Designing a nanobody against a bacterial NIPSNAP domain-containing protein

This site on a bacterial NIPSNAP domain-containing protein asks a binder to deal with two kinds of surface at once. Its helices carry several acidic side chains, which are costly to bury without a partner, while the nearby strands mix hydrophobic residues with polar ones. The binder is a nanobody, numbered sequentially along its chain, as is the target. All complexes here are computer models, and the binding outcomes are predicted from them, not measured.

Target sequence: MIYELREYRIKPGCLQEFVRFMDEELLPFQASKGVTVVGSFTVPQDPSRYVWIRAFANERERERICQAVYGSSEWEERFGPKCDELMEAQGLQVSLLEPTPGSRLQ

Starting nanobody: QVQLQESGGGLVQAGGSLRLSCAASGRDFSLYVMGWFRQAPGKEREFVAAISSSGGRTYDADSVKGRFAISRDNAKNTVYLQMNSLKPEDTAVYYCAAVYEGGNPRKREYMLYWGQGTQVTVSS

Predicted starting complex, target first:
Amino acid sequence: MIYELREYRIKPGCLQEFVRFMDEELLPFQASKGVTVVGSFTVPQDPSRYVWIRAFANERERERICQAVYGSSEWEERFGPKCDELMEAQGLQVSLLEPTPGSRLQ
Amino acid sequence: QVQLQESGGGLVQAGGSLRLSCAASGRDFSLYVMGWFRQAPGKEREFVAAISSSGGRTYDADSVKGRFAISRDNAKNTVYLQMNSLKPEDTAVYYCAAVYEGGNPRKREYMLYWGQGTQVTVSS
Repeated sequence: MIYELREYRIKPGCLQEFVRFMDEELLPFQASKGVTVVGSFTVPQDPSRYVWIRAFANERERERICQAVYGSSEWEERFGPKCDELMEAQGLQVSLLEPTPGSRLQ
Repeated sequence: QVQLQESGGGLVQAGGSLRLSCAASGRDFSLYVMGWFRQAPGKEREFVAAISSSGGRTYDADSVKGRFAISRDNAKNTVYLQMNSLKPEDTAVYYCAAVYEGGNPRKREYMLYWGQGTQVTVSS
């Protein structure tokens, strides 16, 4: 499987709103398009940070699913603009992850 | 980390065509939404076009819609901008840029990496 660690920087005062938005709206939407949501997290010592991990079966599925997510009218009209409202643009980072041999996620 | 290098700029007559290329080096080109921005003298850098990481979706500024076409070749780590029906107002330095999916490819503030720029001059 392909794993992505996604890290966002959240605007001051917006973390609770962003967590609710992710939990109740955006992550369910991504899952409905075929994204495997591995987990979502905040950092207790840094209220500006939100971290989540998503997975795809392979590269072909990642391309298909990302097109379904980011190419949707829901993304363009609702989810993208909401992210813009609550996130700092400069804080978005993505890392590809590979499981170690002992990882329970393979 | 990705390094971006533009090429293909130059002088062209109004109504003419030009094709810009942007070669990417480094890891994970297929993760990035790729874009083109431009900056005319005395103006801020503005969005021109972007293409999703898979190449399946494109974004165009209204001022270039129907005239410019962005494309990518992930096997060659390259993004292209085909510019047709060029106008003097298209004269600018054109910059290649990259951001991850989930950012807003229309906003320069989201861009993580920038090329050095290539000059396009459209004579009347």

At the start, the nanobody's CDR1 meets target R62 and L96, and its CDR2 meets target E63 and G71. CDR3 lies against target Q93, V94, Y70 and A89 and makes polar contacts with R6, E76 and D84. Each mutant is compared with the baseline, the best design up to that point, and every replacement is in the nanobody.

With Y110H+L112A, both in CDR3, predicted binding is improved. H110 still rests on target D84 but gives up the tyrosine's hydrogen bond to it and the contact with A89. L112 only grazes target L92, and A112 has no stable partner. Elsewhere, binder L31 gains target V94, binder R57 moves from G71 to Q67 and Y70, and binder Y100 loses a hydrogen bond to the V94 backbone. The local losses do not explain the gain, and neither replacement can be credited alone. This mutant becomes the baseline.

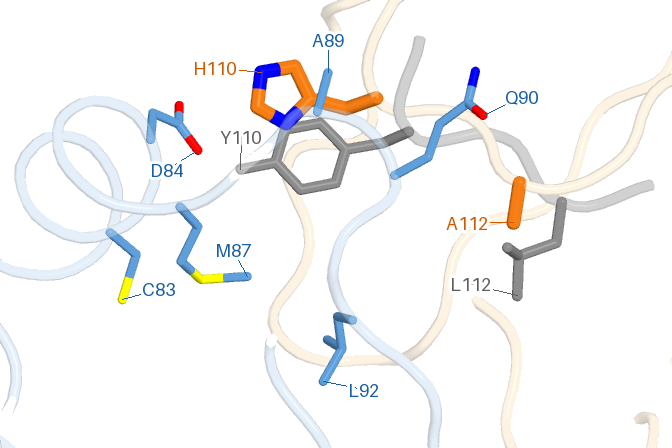
Y110H+L112A beside target D84, A89 and L92, with old side chains in gray, new ones in orange and target residues in blue. In every panel, a dashed line is a polar contact in that particular model; the text goes by what most predictions agree on, which may be fewer bonds.

S52T+S54N, in CDR2, is predicted to be severely damaging. Position 52 has no lasting contact before or after, and N54 lies against target E63 as the serine does. However, binder R57 retreats from Q67 and Y70 to G71, and binder S30 loses its backbone hydrogen bond to target R62. The slightly larger side chains may disturb how the loops sit, and the pair is dropped.

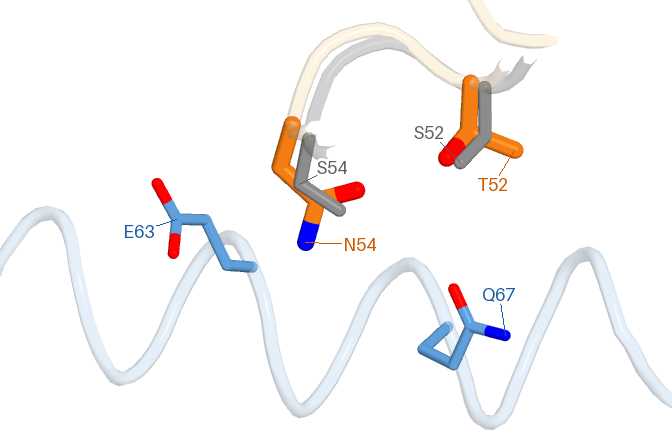
S52T+S54N near target E63 and Q67.

The CDR3 replacement E101V greatly reduces predicted binding. In the baseline, E101 lies against target Y70 and hydrogen-bonds through its backbone to target R6. The valine mutant yields no reliable complex, so its contacts cannot be read. A short, branched hydrophobic side chain may be a poor substitute for a flexible acid so near an arginine.

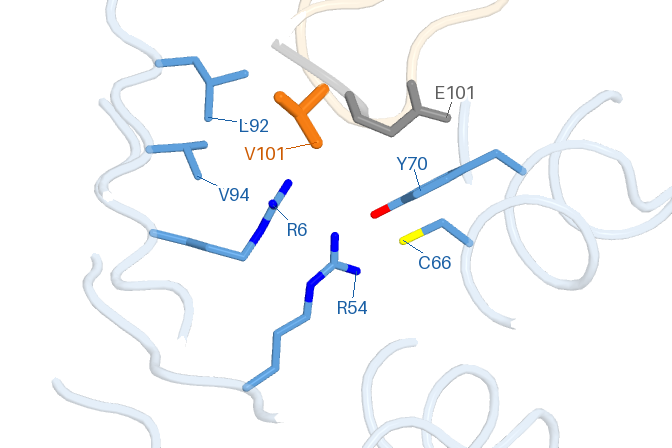
E101V with target R6, Y70 and V94.

For S54I+Y100L, predicted binding is sharply reduced. I54 in CDR2 spreads from target E63 onto E59 and R60, while L100 in CDR3 keeps L92 and V94 but loses the tyrosine's contact with Q93. The nanobody shifts, gaining hydrogen bonds to E63 but bringing its own E101 close to that acid. Binder N104 and R106 also lose their bonds to target D84 and E76. The new CDR2 contacts apparently cannot pay for the displacement of CDR3.

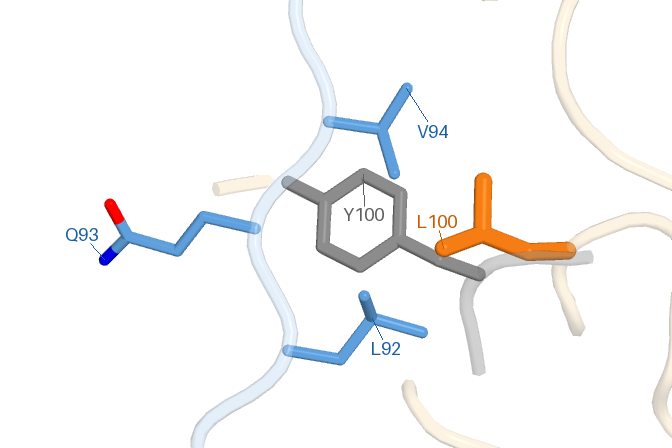
The Y100L replacement against target L92, Q93 and V94.

E101W is predicted to be highly damaging. A tryptophan could in principle stack on target Y70, which the glutamate touches, but no trustworthy binding mode emerges. With both a small and a large hydrophobic residue faring badly, size alone seems an unlikely cause, and the loss of the acid may matter more.

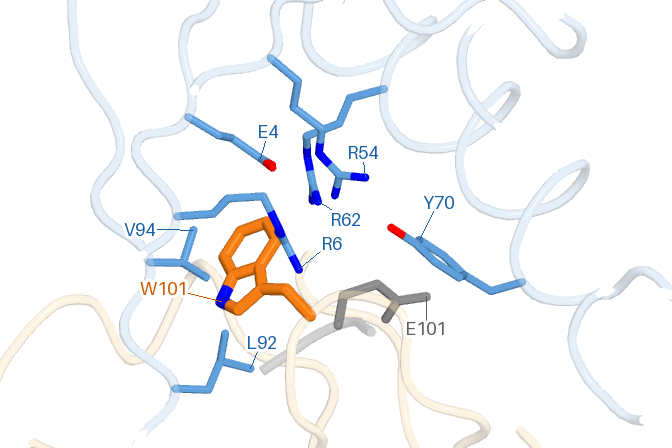
E101W among target R6, R62 and Y70.

Combining CDR1 and CDR3 replacements in S30R+E101P reduces predicted binding steeply. The model is too uncertain to show what becomes of the backbone hydrogen bonds from S30 to target R62 and from E101 to target R6. Arginine would put a positive charge near R62, and proline both removes the acid and constrains the loop. Either could be responsible.

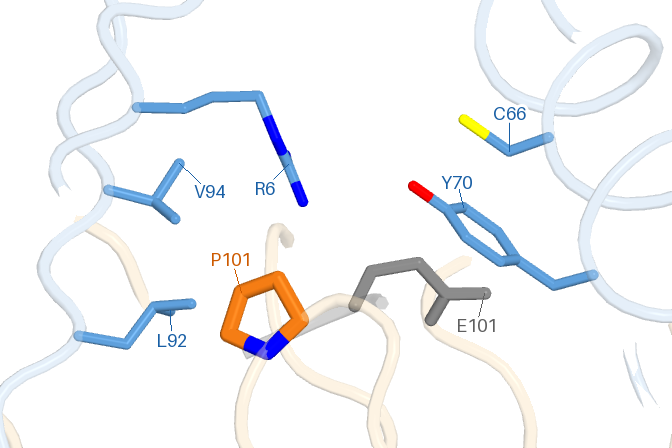
The E101P replacement near target R6 and Y70.

L31E+Y100G is predicted to do major damage. In the baseline, L31 of CDR1 covers target V94 and L96, and Y100 of CDR3 covers L92, Q93 and V94. The mutant has no dependable placement on the target. Putting a charge at one position and removing the side chain at the other plausibly strips the cover from this largely hydrophobic patch, though their shares cannot be separated.

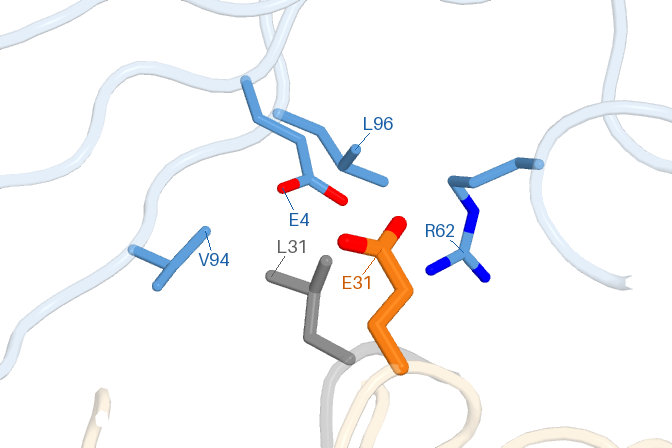
L31E, laid onto the baseline's pose, beside target V94 and L96.

Predicted binding is much reduced by G102S+H110R in CDR3. S102, like the glycine, only brushes target Y70, W75 and L92. R110 keeps the histidine's contact with target D84 and adds a salt bridge, but binder L31 loses L96 and binder R57 loses Q67 and Y70. An attractive new charge pair can evidently come with a poorer fit elsewhere. The baseline stands.

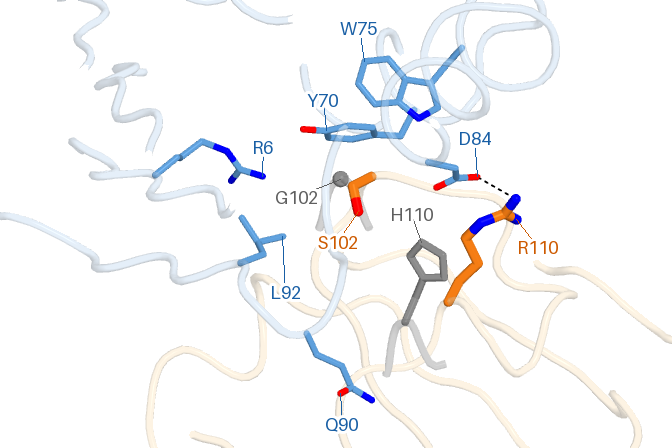
G102S+H110R with target Y70, W75 and D84.

G103R, also in CDR3, is predicted to be advantageous. The glycine scarcely reaches target L92, whereas the arginine lies along it, forms a salt bridge with D84 and hydrogen-bonds to the backbone of E88 and A89. Binder N104 gives up its own bond to D84, while S30 gains one to target R62. Arginine seems well suited here, with a long stem for the leucine and a charged tip that can donate several hydrogen bonds. This isolated replacement joins the baseline.

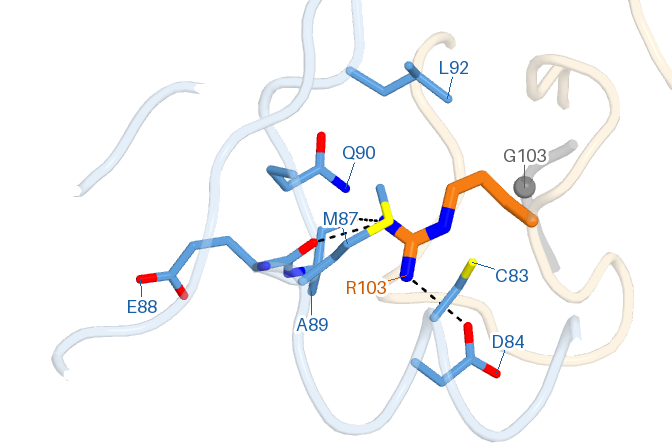
G103R with target D84, E88, A89 and L92.

With S54H+H110Y, predicted binding is improved. H54 in CDR2 keeps the serine's contact with target E63 and adds a hydrogen bond to E59. The restored Y110 rests on target D84 and A89, as H110 does by this stage. The gain comes despite the loss of binder E101's backbone bond to R6 and binder K107's salt bridge with D84. The reach to E59 is a plausible cause, but the two replacements are not separated, and both are carried forward.

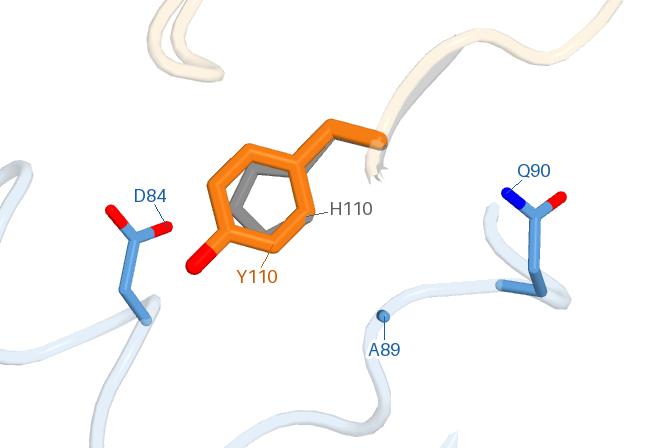
The H110Y replacement beside target D84, A89 and Q90.

R27H+R106K leaves predicted binding essentially unchanged. R27 in CDR1 only skims target S95 and L96, and H27 makes no persistent contact. K106 in CDR3 loses the arginine's salt bridge with target E76, which suggests that this charge pair contributes little. The baseline keeps both arginines.

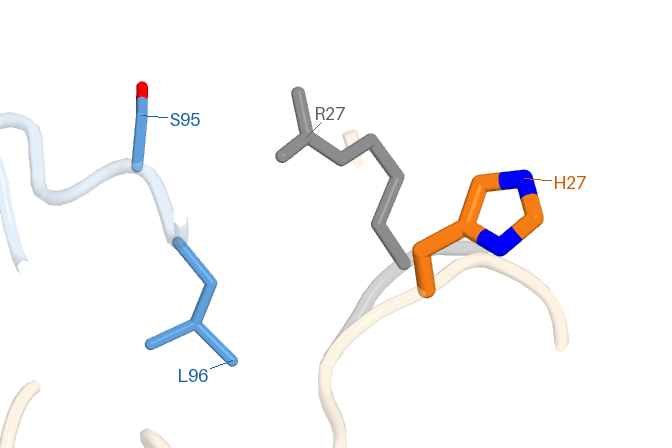
The R27H replacement near target S95 and L96.

The CDR1 replacement S30L is predicted to be tolerated, with no clear gain. The serine's hydrogen bond to target R62 is exchanged for leucine contact with E59. The two interactions may be of similar worth, and the serine stays.

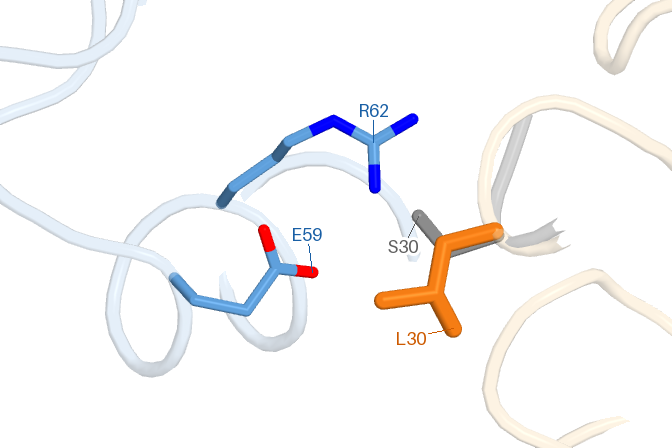
S30L beside target E59 and R62.

For G102S+E109N in CDR3, predicted binding is heavily reduced. N109 preserves the glutamate's backbone hydrogen bond to target Q90. S102 gains a hydrogen bond to target R6 and presses on Y70 and W75, but loses the glycine's backbone bond to W75, and binder R57 lets go of Q67. Both mutants containing G102S fare badly, which suggests that the loop needs glycine's small size or flexibility, although each also carries a second replacement.

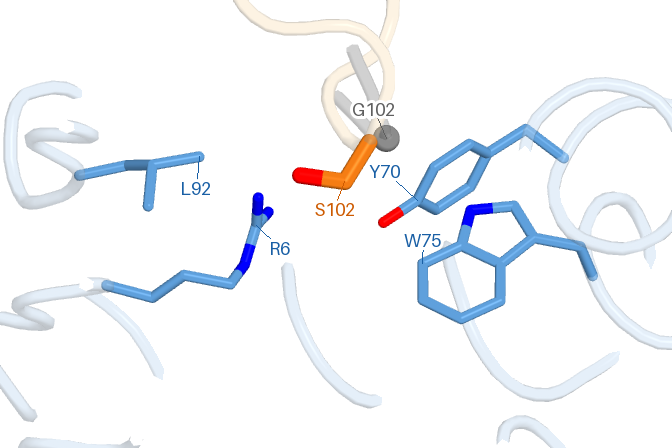
The G102S replacement among target R6, Y70 and W75.

S30N+H54R is predicted to be damaging. N30 in CDR1 hydrogen-bonds to target E59 as well as R62. R54 in CDR2 forms a salt bridge with target E63 but lacks the histidine's bond to E59. The contacts look favorable and do not readily explain the decline, so matching charges is no guarantee along this helix.

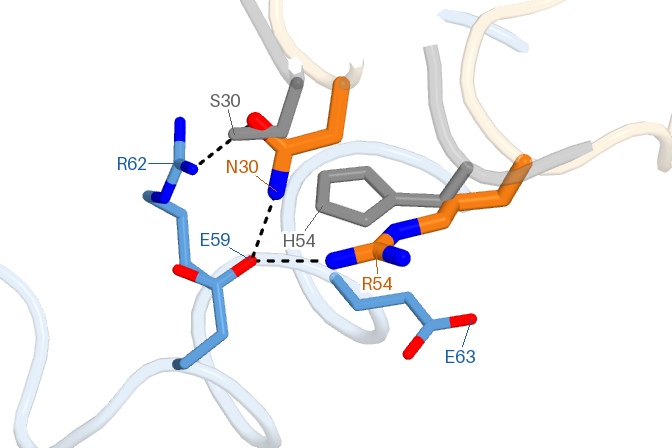
S30N+H54R with target E59, R62 and E63.

Y110N reduces predicted binding. The tyrosine in CDR3 lies across target D84 and A89, which the shorter asparagine hardly reaches. Binder R57 also rearranges, leaving Q67 for target E76 and the backbone of Y70, and binder E101 regains its bond to R6. As a single replacement, this supports a role for the tyrosine, probably through the surface its ring covers.

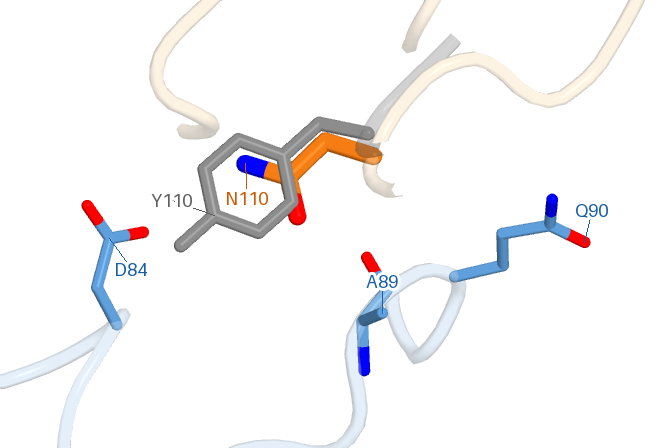
Y110N near target D84, A89 and Q90.

D28S+Y110E is predicted to be strongly damaging. S28 in CDR1 touches target L96 just as the aspartate does. E110 keeps contact with target A89 but puts a negative charge beside D84, and binder R103 loses its hydrogen bond to the A89 backbone. Repulsion at position 110 is the likelier cause, though D28S is not cleared.

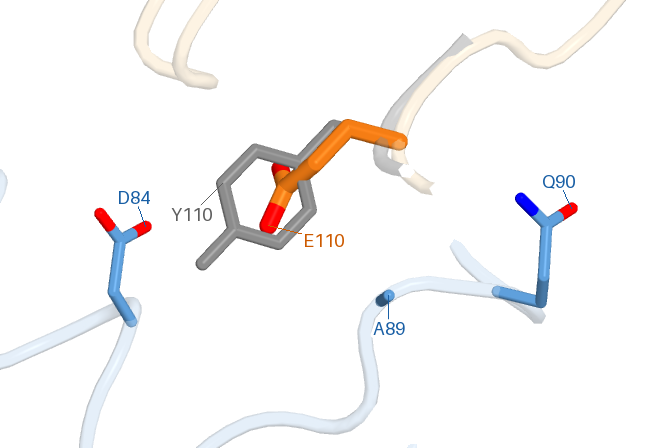
The Y110E replacement beside target D84 and A89.

With D28I+R103K, predicted binding is reduced. I28 in CDR1 retains the contact with target L96. K103 in CDR3 keeps the salt bridge with target D84 but loses the arginine's bonds to the E88 and A89 backbone and its contact with L92. Although the replacements come together, this suggests that position 103 needs arginine's shape as well as its charge.

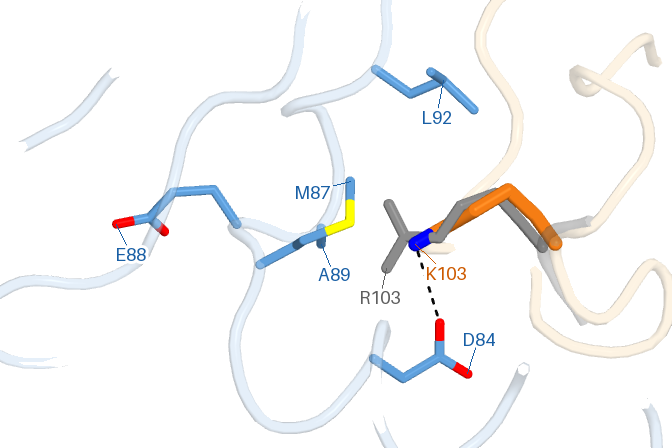
The R103K replacement with target D84, E88, A89 and L92.

The best design overall is the baseline reached with S54H+H110Y. Because position 110 returns to tyrosine, it differs from the start by S54H+G103R+L112A. Its predicted binding is greatly improved over the start, and its interface is modeled with confidence.

Final nanobody: QVQLQESGGGLVQAGGSLRLSCAASGRDFSLYVMGWFRQAPGKEREFVAAISSHGGRTYDADSVKGRFAISRDNAKNTVYLQMNSLKPEDTAVYYCAAVYEGRNPRKREYMAYWGQGTQVTVSS

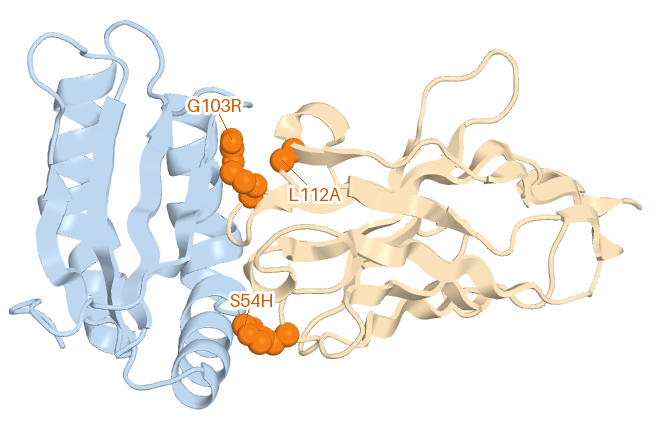
The whole final complex, with the target in pale blue, the nanobody in pale orange and side chains that differ from the start as orange spheres.

The predictions favor a binder anchored by CDR3 around target D84. The clearest gain comes from arginine at binder position 103, which pairs with that acid, bonds to the E88 and A89 backbone and covers L92. Beside it, position 110 suits a ring, tyrosine or histidine, lying over D84. Binder E101 is best kept next to target Y70 and R6, and position 102 is safest as glycine. On the strands, the models favor hydrophobic cover for target L92, V94 and L96 from binder L31 and Y100. Along the helix, histidine at binder position 54 suits target E59 and E63, and binder R57 lies over Q67 and Y70, contacts that many of the poorer mutants disturb.

The predictions argue against hydrophobic replacements at binder position 101, a small polar or acidic residue at 110, and stripping the cover from the strands. Positions 27, 30 and 106 appear more forgiving. A new salt bridge is not enough by itself: the one that accompanies a predicted gain comes from a side chain that also meets the target's backbone and hydrophobic surface.